# Recognition of a TNase-like domain by an antibody Fv

The target was a TNase-like domain-containing protein: MADVIYGIVTEVIDGDTFKVKVYYQSANNKAKYGDNETVRIANIDAPEIPSAAGLRAKVHLENKLKGRNVRLEIQARDTYGRLVCKVRLA

The starting binder was an antibody Fv: VH: EVKLEESGGGLVQPGGSMKLSCATSGFDLSKFFMDWVRQSPEKGLEWVAEILTEFYGGATYYAESVKGRFTISRDDSKRRVYLQMNTLRAEDTGIYYCTGLESKDTYFQYWGQGTLVTVSA VL: DVVMTQTPLSLPVSLGNQASISCRSSQSLLTKNGITYLHWYLQKPGQSPKLLIYKVSNRASGVPDRFSGSGSGTDFTLKISRVEAEDLGVYFCSQALYSPETFGSGTKLEIK

In silico complex, binder last:
Amino acid sequence: MADVIYGIVTEVIDGDTFKVKVYYQSANNKAKYGDNETVRIANIDAPEIPSAAGLRAKVHLENKLKGRNVRLEIQARDTYGRLVCKVRLA
Amino acid sequence: EVKLEESGGGLVQPGGSMKLSCATSGFDLSKFFMDWVRQSPEKGLEWVAEILTEFYGGATYYAESVKGRFTISRDDSKRRVYLQMNTLRAEDTGIYYCTGLESKDTYFQYWGQGTLVTVSA
Amino acid sequence: DVVMTQTPLSLPVSLGNQASISCRSSQSLLTKNGITYLHWYLQKPGQSPKLLIYKVSNRASGVPDRFSGSGSGTDFTLKISRVEAEDLGVYFCSQALYSPETFGSGTKLEIK
């Protein structure tokens, strides 16, 4: 059973990573997740930035997500402190 | 194991059209950015086009020399990548390779055998 | 576009001797993260290109240690310490930092 939170995308870091301001989570989740989180999108890998392919992926992720509401289904927190999530537009 | 197989090349007159196909197997196509790279004696290896995964809306990118004339597409359920080439010119002559980027890679790891396109009057 | 210039275009070599191939970019490939997206491919006769060296100096899987890459900024070198018959073909450098990705014109390594 995966935790679900909702946030607004504030910054896209690269083609598979973005920052979110969390605006909804259940009371059971409040101790686990902060108001601001870095999300790593589960099961995709973008080419490294600043490479040409990496920037192409980043630009499209920005167009898709920046400033938008997202539903985050959390699979794990990785060793860098990022939330590994399945991501959908809300 | 991993296999890429291009087809659809041949002889075509300038101004003509041709559609290349790339059949893939041995990997999960849906996770790969896929590219076409062509090779000619005059220009060597030239990147032509790239299509991103469905997660990125299948966004497409083209070399300036082919923009507006070529269209890359993919059908992940059929494990195929395509290159529609319109308004062909003599300088489009070459061997066309299907290739792509896996994971974080910035290099072309898997290449097909290529298919020859000859644009000649 | 970034122009990749290889020298020499043809390199005849005796088996067992060292070979050295130069690749120069028209723009610096330095990045803030210290990673240089300069790659080398080998195209053996009758085959498609295959990755040889990535990010300047890292050998791809199965590439013997007689192959080495070096360089920084605009000036890059591929060396083969003892050429074997399997090494014959055309070597291409490639940059993947700037769109579009571009390739050198190739260096044909052939038996003297």

The site comprised a target loop from Asn43 to Ser51, the following helix bearing Ala52, Arg56, His60 and Lys64, and nearby Gly15 and Ile41. Binder residues are marked HC (heavy chain) or LC (light chain) and numbered sequentially along each chain; unmarked residues belong to the target. All structures and outcomes were computed, and none was tested by experiment. Each step mutated the best design so far, the incumbent.

## The loop and the helix

The first step changed LC leucine 97 to histidine and LC glutamate 101 to threonine. The leucine had rested against Pro50, with a backbone hydrogen bond to Ala52, and the glutamate had formed a salt bridge with Arg56. The binder was predicted to grip far more loosely than the incumbent. No reliable binding mode emerged, and either lost side chain could have been responsible.

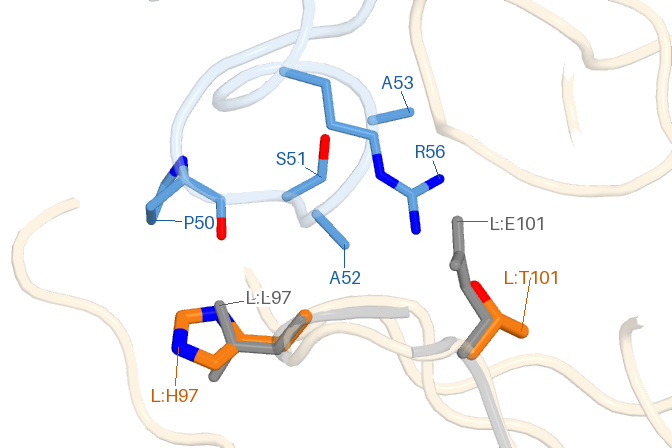
LC leucine 97 to histidine and LC glutamate 101 to threonine near Pro50 and Arg56, with old side chains gray, new ones orange and target residues blue. Each close-up shows one of several predicted models, with close polar atoms joined by dashes; the text counts only contacts that most of the models share.

Next came HC tyrosine 56 to valine and LC tyrosine 37 to leucine. The former had touched Gly15, Ala57 and His60, the latter Glu48 through Ser51, and both had made hydrogen bonds. The pair was predicted to reduce affinity. HC Val56 reached only His60 and LC Leu37 only Ser51, suggesting that smaller side chains covered too little surface.

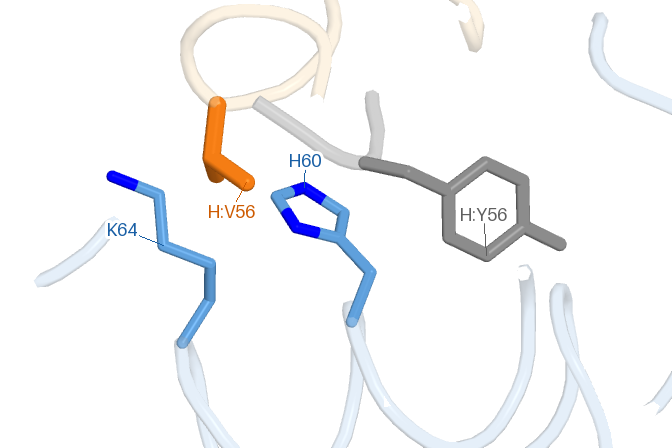
HC tyrosine 56 to valine near His60 and Lys64, with the old binder laid onto the new pose.

The mutation of HC threonine 106 to arginine replaced a small neighbor of Ser51. It sharply reduced modelled affinity. The complex could not be modelled with confidence, perhaps because a long cation fitted poorly beside the loop.

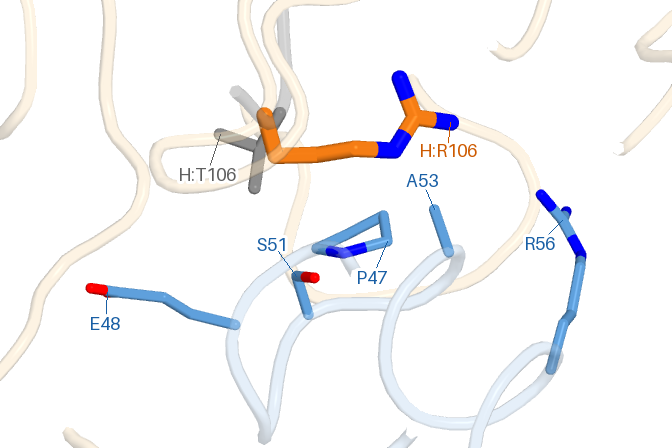
HC threonine 106 to arginine near Pro47, Glu48 and Ser51.

## HC CDR3 and the Pro47 loop

The fourth step changed HC aspartate 105 to glycine, removing a residue that only grazed Pro47. The predicted grip tightened, and this design became the incumbent. The glycine made no lasting contact, but HC Ser103 now met Pro47 and formed a backbone hydrogen bond with Glu48. Added flexibility, or the removal of a negative charge near an acidic loop, may have let CDR3 settle closer.

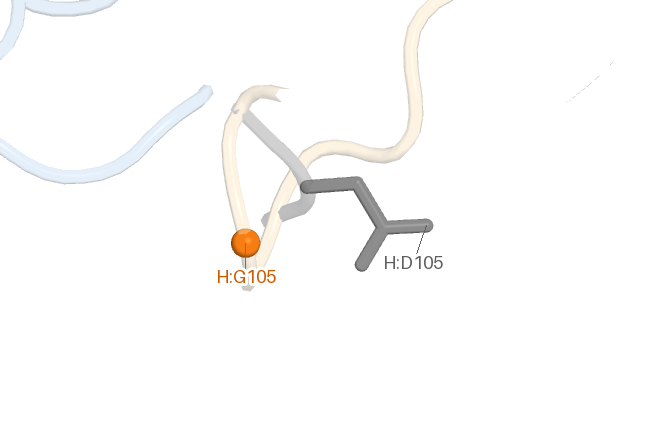
HC aspartate 105 to glycine, with no target residue close enough to draw.

HC serine 103 to histidine then altered that newly engaged residue, alongside LC isoleucine 35 to lysine, at the fringe of Glu48. The pair was predicted to enhance affinity and was carried forward. HC His103 kept the serine's contacts and added a hydrogen bond to the Asp45 backbone, while LC Lys35 formed a salt bridge with Glu48. Either new polar link could have supplied the gain.

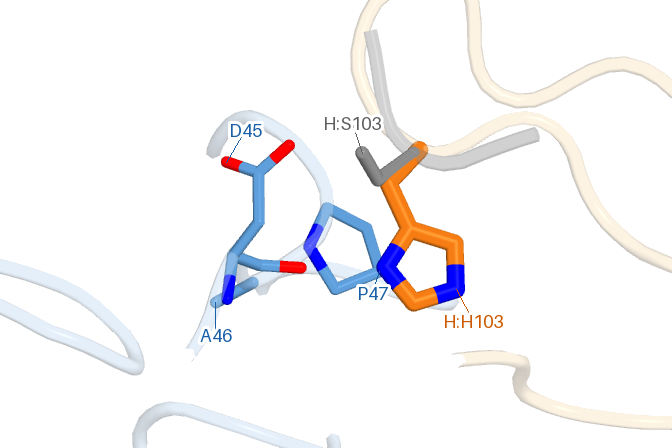
HC serine 103 to histidine beside Asp45, Ala46 and Pro47.

## Nonpolar contacts across the site

The sixth step combined HC tyrosine 56 to aspartate, at the ring spanning Gly15, Ala57 and His60, with HC leucine 101 to methionine, against Pro47. Computed affinity fell steeply. HC Met101 retained Pro47 and added Ala53, but HC Asp56 held only His60. The lost ring and its hydrogen bond to the Gly15 backbone seemed the likelier cause.

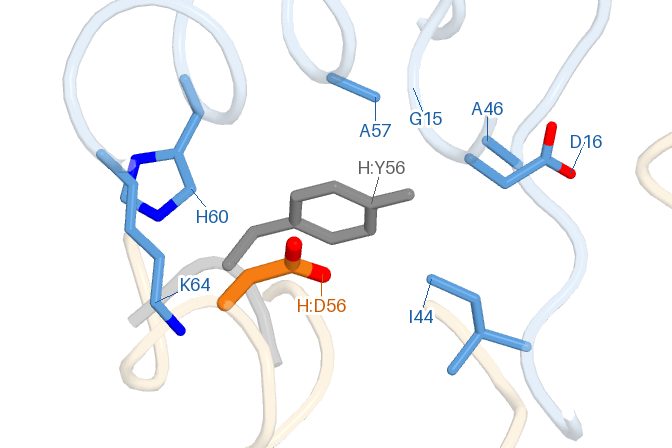
HC tyrosine 56 to aspartate among Gly15, Ala57 and His60.

HC phenylalanine 33 to methionine was paired with LC leucine 97 to valine. The phenylalanine had bridged Pro47 and Ala57, and the leucine had covered Pro50. A far looser grip was predicted. HC Met33 lost Ala57, and LC Val97 lost Pro50 while keeping its backbone bond, so thinner packing at either position was a plausible cause.

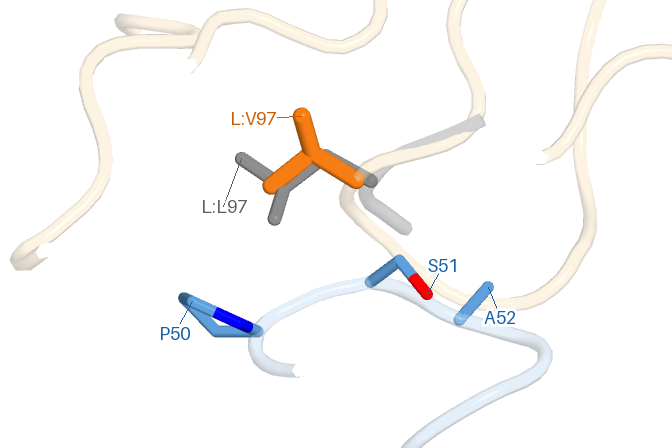
LC leucine 97 to valine beside Pro50, Ser51 and Ala52.

HC leucine 101 to lysine, made alone, revisited a Pro47 contact. It was predicted to reduce affinity. The lysine lay against Ala53, close to the similarly charged Arg56, and HC His103 lost its hold on Pro47 and its hydrogen bond to Asp45. Repulsion and disturbed packing probably both contributed.

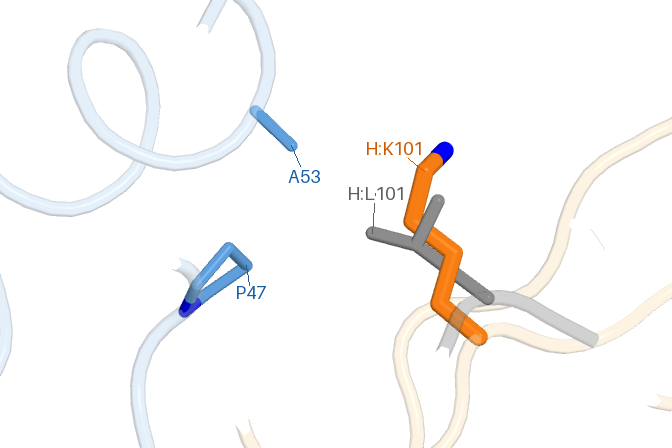
HC leucine 101 to lysine near Pro47 and Ala53.

## The first turns of the helix

The ninth step made LC leucine 97 to phenylalanine, over Pro50, and LC tyrosine 98 to phenylalanine, at a marginal contact with Ala52. These substitutions lowered modelled affinity. Both rings kept their predecessors' contacts, which left the loss unexplained.

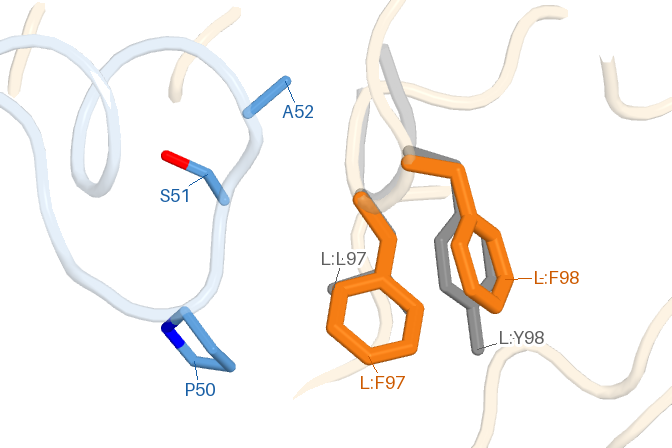
LC leucine 97 to phenylalanine and LC tyrosine 98 to phenylalanine near Pro50 and Ala52.

HC leucine 52 to glycine and LC tyrosine 98 to glutamate replaced residues that brushed the helix, the first at Arg56 and Ala57, the second at Ala52. The binder was expected to grip more loosely than the incumbent. HC Gly52 had no stable contact, LC Glu98 stayed peripheral, and LC Asn33 lost a hydrogen bond to the Ile49 backbone. The leucine may have helped to support HC CDR2.

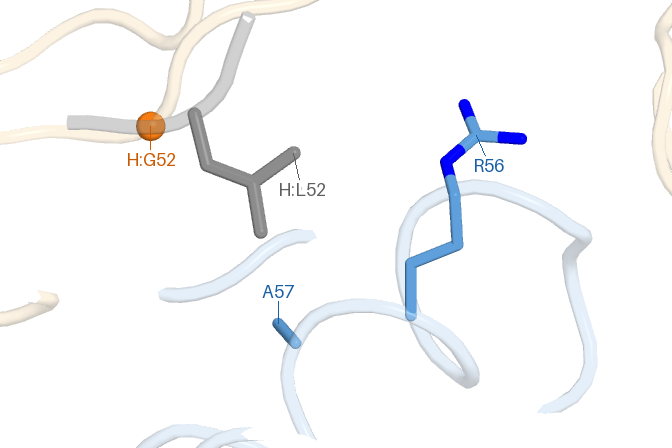
HC leucine 52 to glycine near Arg56 and Ala57.

HC histidine 103 to serine and LC serine 99 to alanine followed. The old side chains had hydrogen-bonded to the Asp45 backbone and Arg56, respectively. The pair was predicted to reduce affinity. Both bonds vanished, a likely reason, although their separate worth remained unknown.

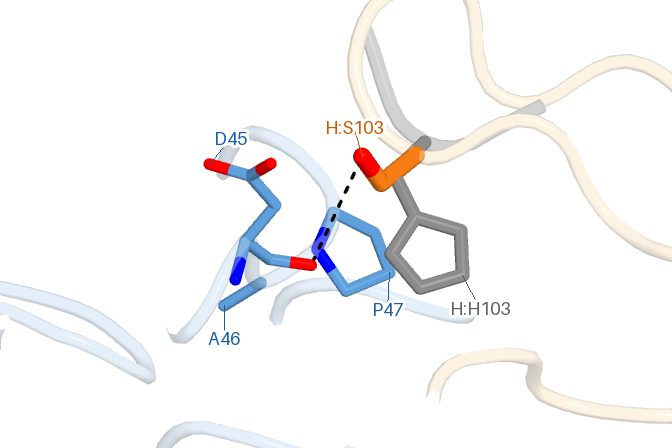
HC histidine 103 to serine beside Asp45, Ala46 and Pro47.

## The Ile41 pocket and His60

HC phenylalanine 55 to tryptophan enlarged a ring nestled among Ile41, Ile44 and Leu61, whose backbone bonded to Lys64. The substitution reduced computed affinity. Tryptophan kept all these contacts, so the cause was unclear, though the pocket may have suited the smaller ring.

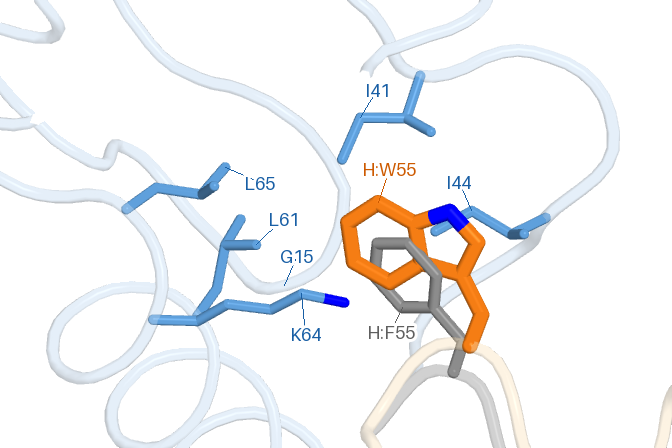
HC phenylalanine 55 to tryptophan among Ile41, Ile44, Leu61 and Lys64.

The thirteenth step joined HC alanine 59 to threonine, at the edge of His60, with LC leucine 97 to alanine, over Pro50. The predicted grip became far looser. HC Thr59 gained a hydrogen bond to His60, but LC Ala97 no longer reached Pro50. As with valine earlier, the shortened side chain was the natural suspect.

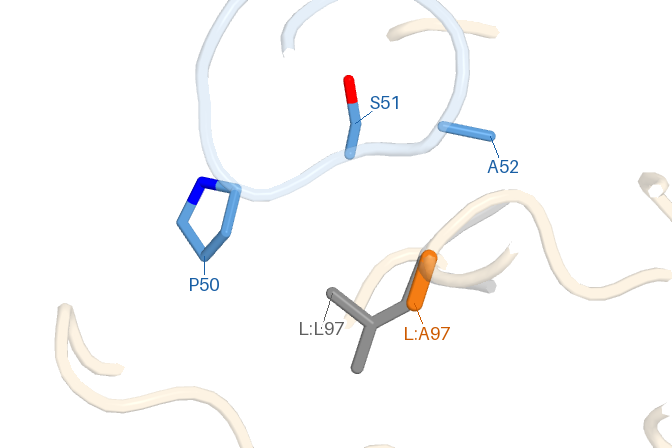
LC leucine 97 to alanine beside Pro50, Ser51 and Ala52.

HC phenylalanine 55 to tyrosine returned to the pocket, together with HC leucine 101 to valine at Pro47. The pair was predicted to reduce affinity. HC Tyr55 lost Leu61, and neither HC Val101 nor HC His103 held Pro47. A hydroxyl in nonpolar surroundings, a shorter side chain, or both could have accounted for this.

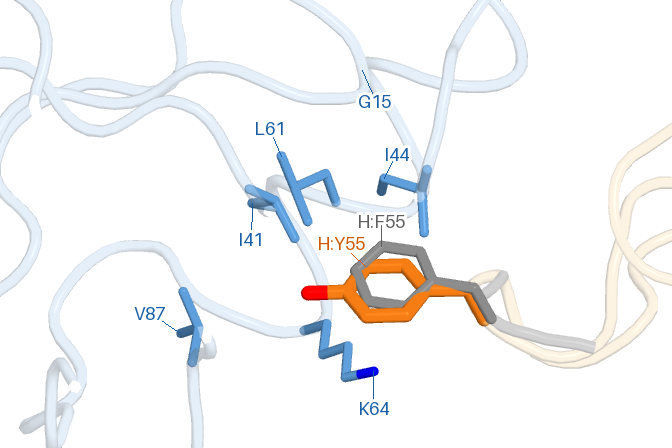
HC phenylalanine 55 to tyrosine among Ile41, Ile44 and Leu61.

## The light chain at Glu48 to Ala52

LC tyrosine 37 to phenylalanine accompanied LC tyrosine 98 to leucine. The first had touched Glu48 and Ser51, hydrogen-bonding to Glu48 and the Ile49 backbone; the second had skimmed Ala52. The substitutions enhanced predicted affinity and were kept. LC Phe37 gave up both bonds but lay along Glu48, Ile49, Pro50 and Ser51, while LC Leu98 remained marginal. Broader ring contact may have outweighed the hydroxyl, though neither mutation was tested alone.

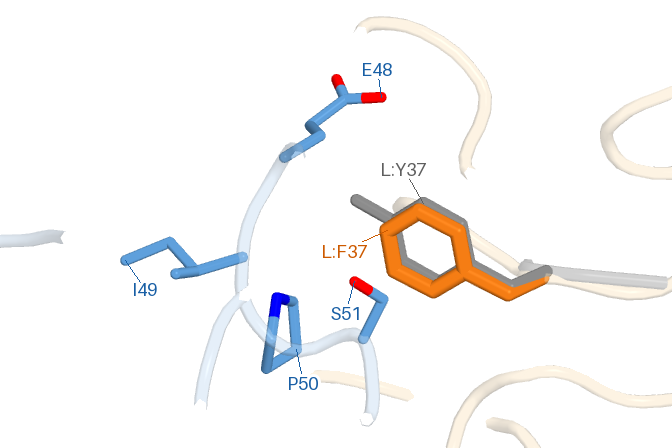
LC tyrosine 37 to phenylalanine along Glu48, Ile49, Pro50 and Ser51.

## The assembled interface

The best design carried HC Gly105, HC His103, LC Lys35, LC Phe37 and LC Leu98, and was predicted to bind far better than the starting Fv: VH: EVKLEESGGGLVQPGGSMKLSCATSGFDLSKFFMDWVRQSPEKGLEWVAEILTEFYGGATYYAESVKGRFTISRDDSKRRVYLQMNTLRAEDTGIYYCTGLEHKGTYFQYWGQGTLVTVSA VL: DVVMTQTPLSLPVSLGNQASISCRSSQSLLTKNGKTFLHWYLQKPGQSPKLLIYKVSNRASGVPDRFSGSGSGTDFTLKISRVEAEDLGVYFCSQALLSPETFGSGTKLEIK

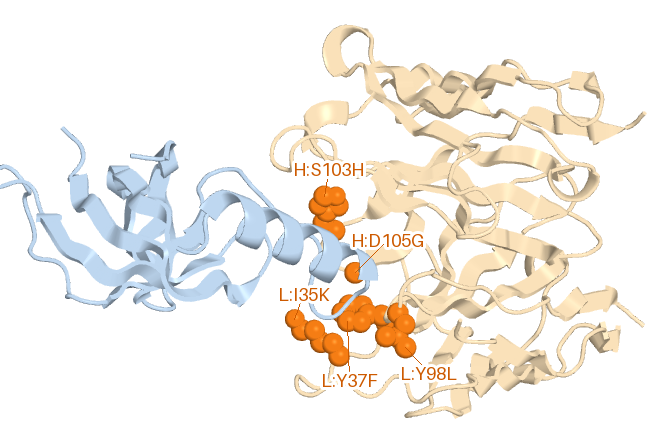
The final complex, with the target pale blue, the binder pale orange and side chains differing from the start as orange spheres.

The predictions favored nonpolar cover for both loop prolines: HC Phe33 and HC Leu101 at Pro47, and LC Leu97 and LC Phe37 at Pro50. They also favored HC Phe55 in the Ile41 pocket, HC Tyr56 between Gly15 and His60, and glycine at HC 105. Around this packing, the preferred design matched Glu48 with LC Lys35 and LC Lys55, met Arg56 with HC Glu50, LC Glu101 and LC Ser99, and bonded HC His103 to the Asp45 backbone.

The changes to avoid, on these predictions, were long cations at HC 101 or HC 106 and a bulkier ring at HC 55. Shrinking HC 56 or LC 97, or removing partners of Arg56, also accompanied losses, although that evidence came from paired mutations.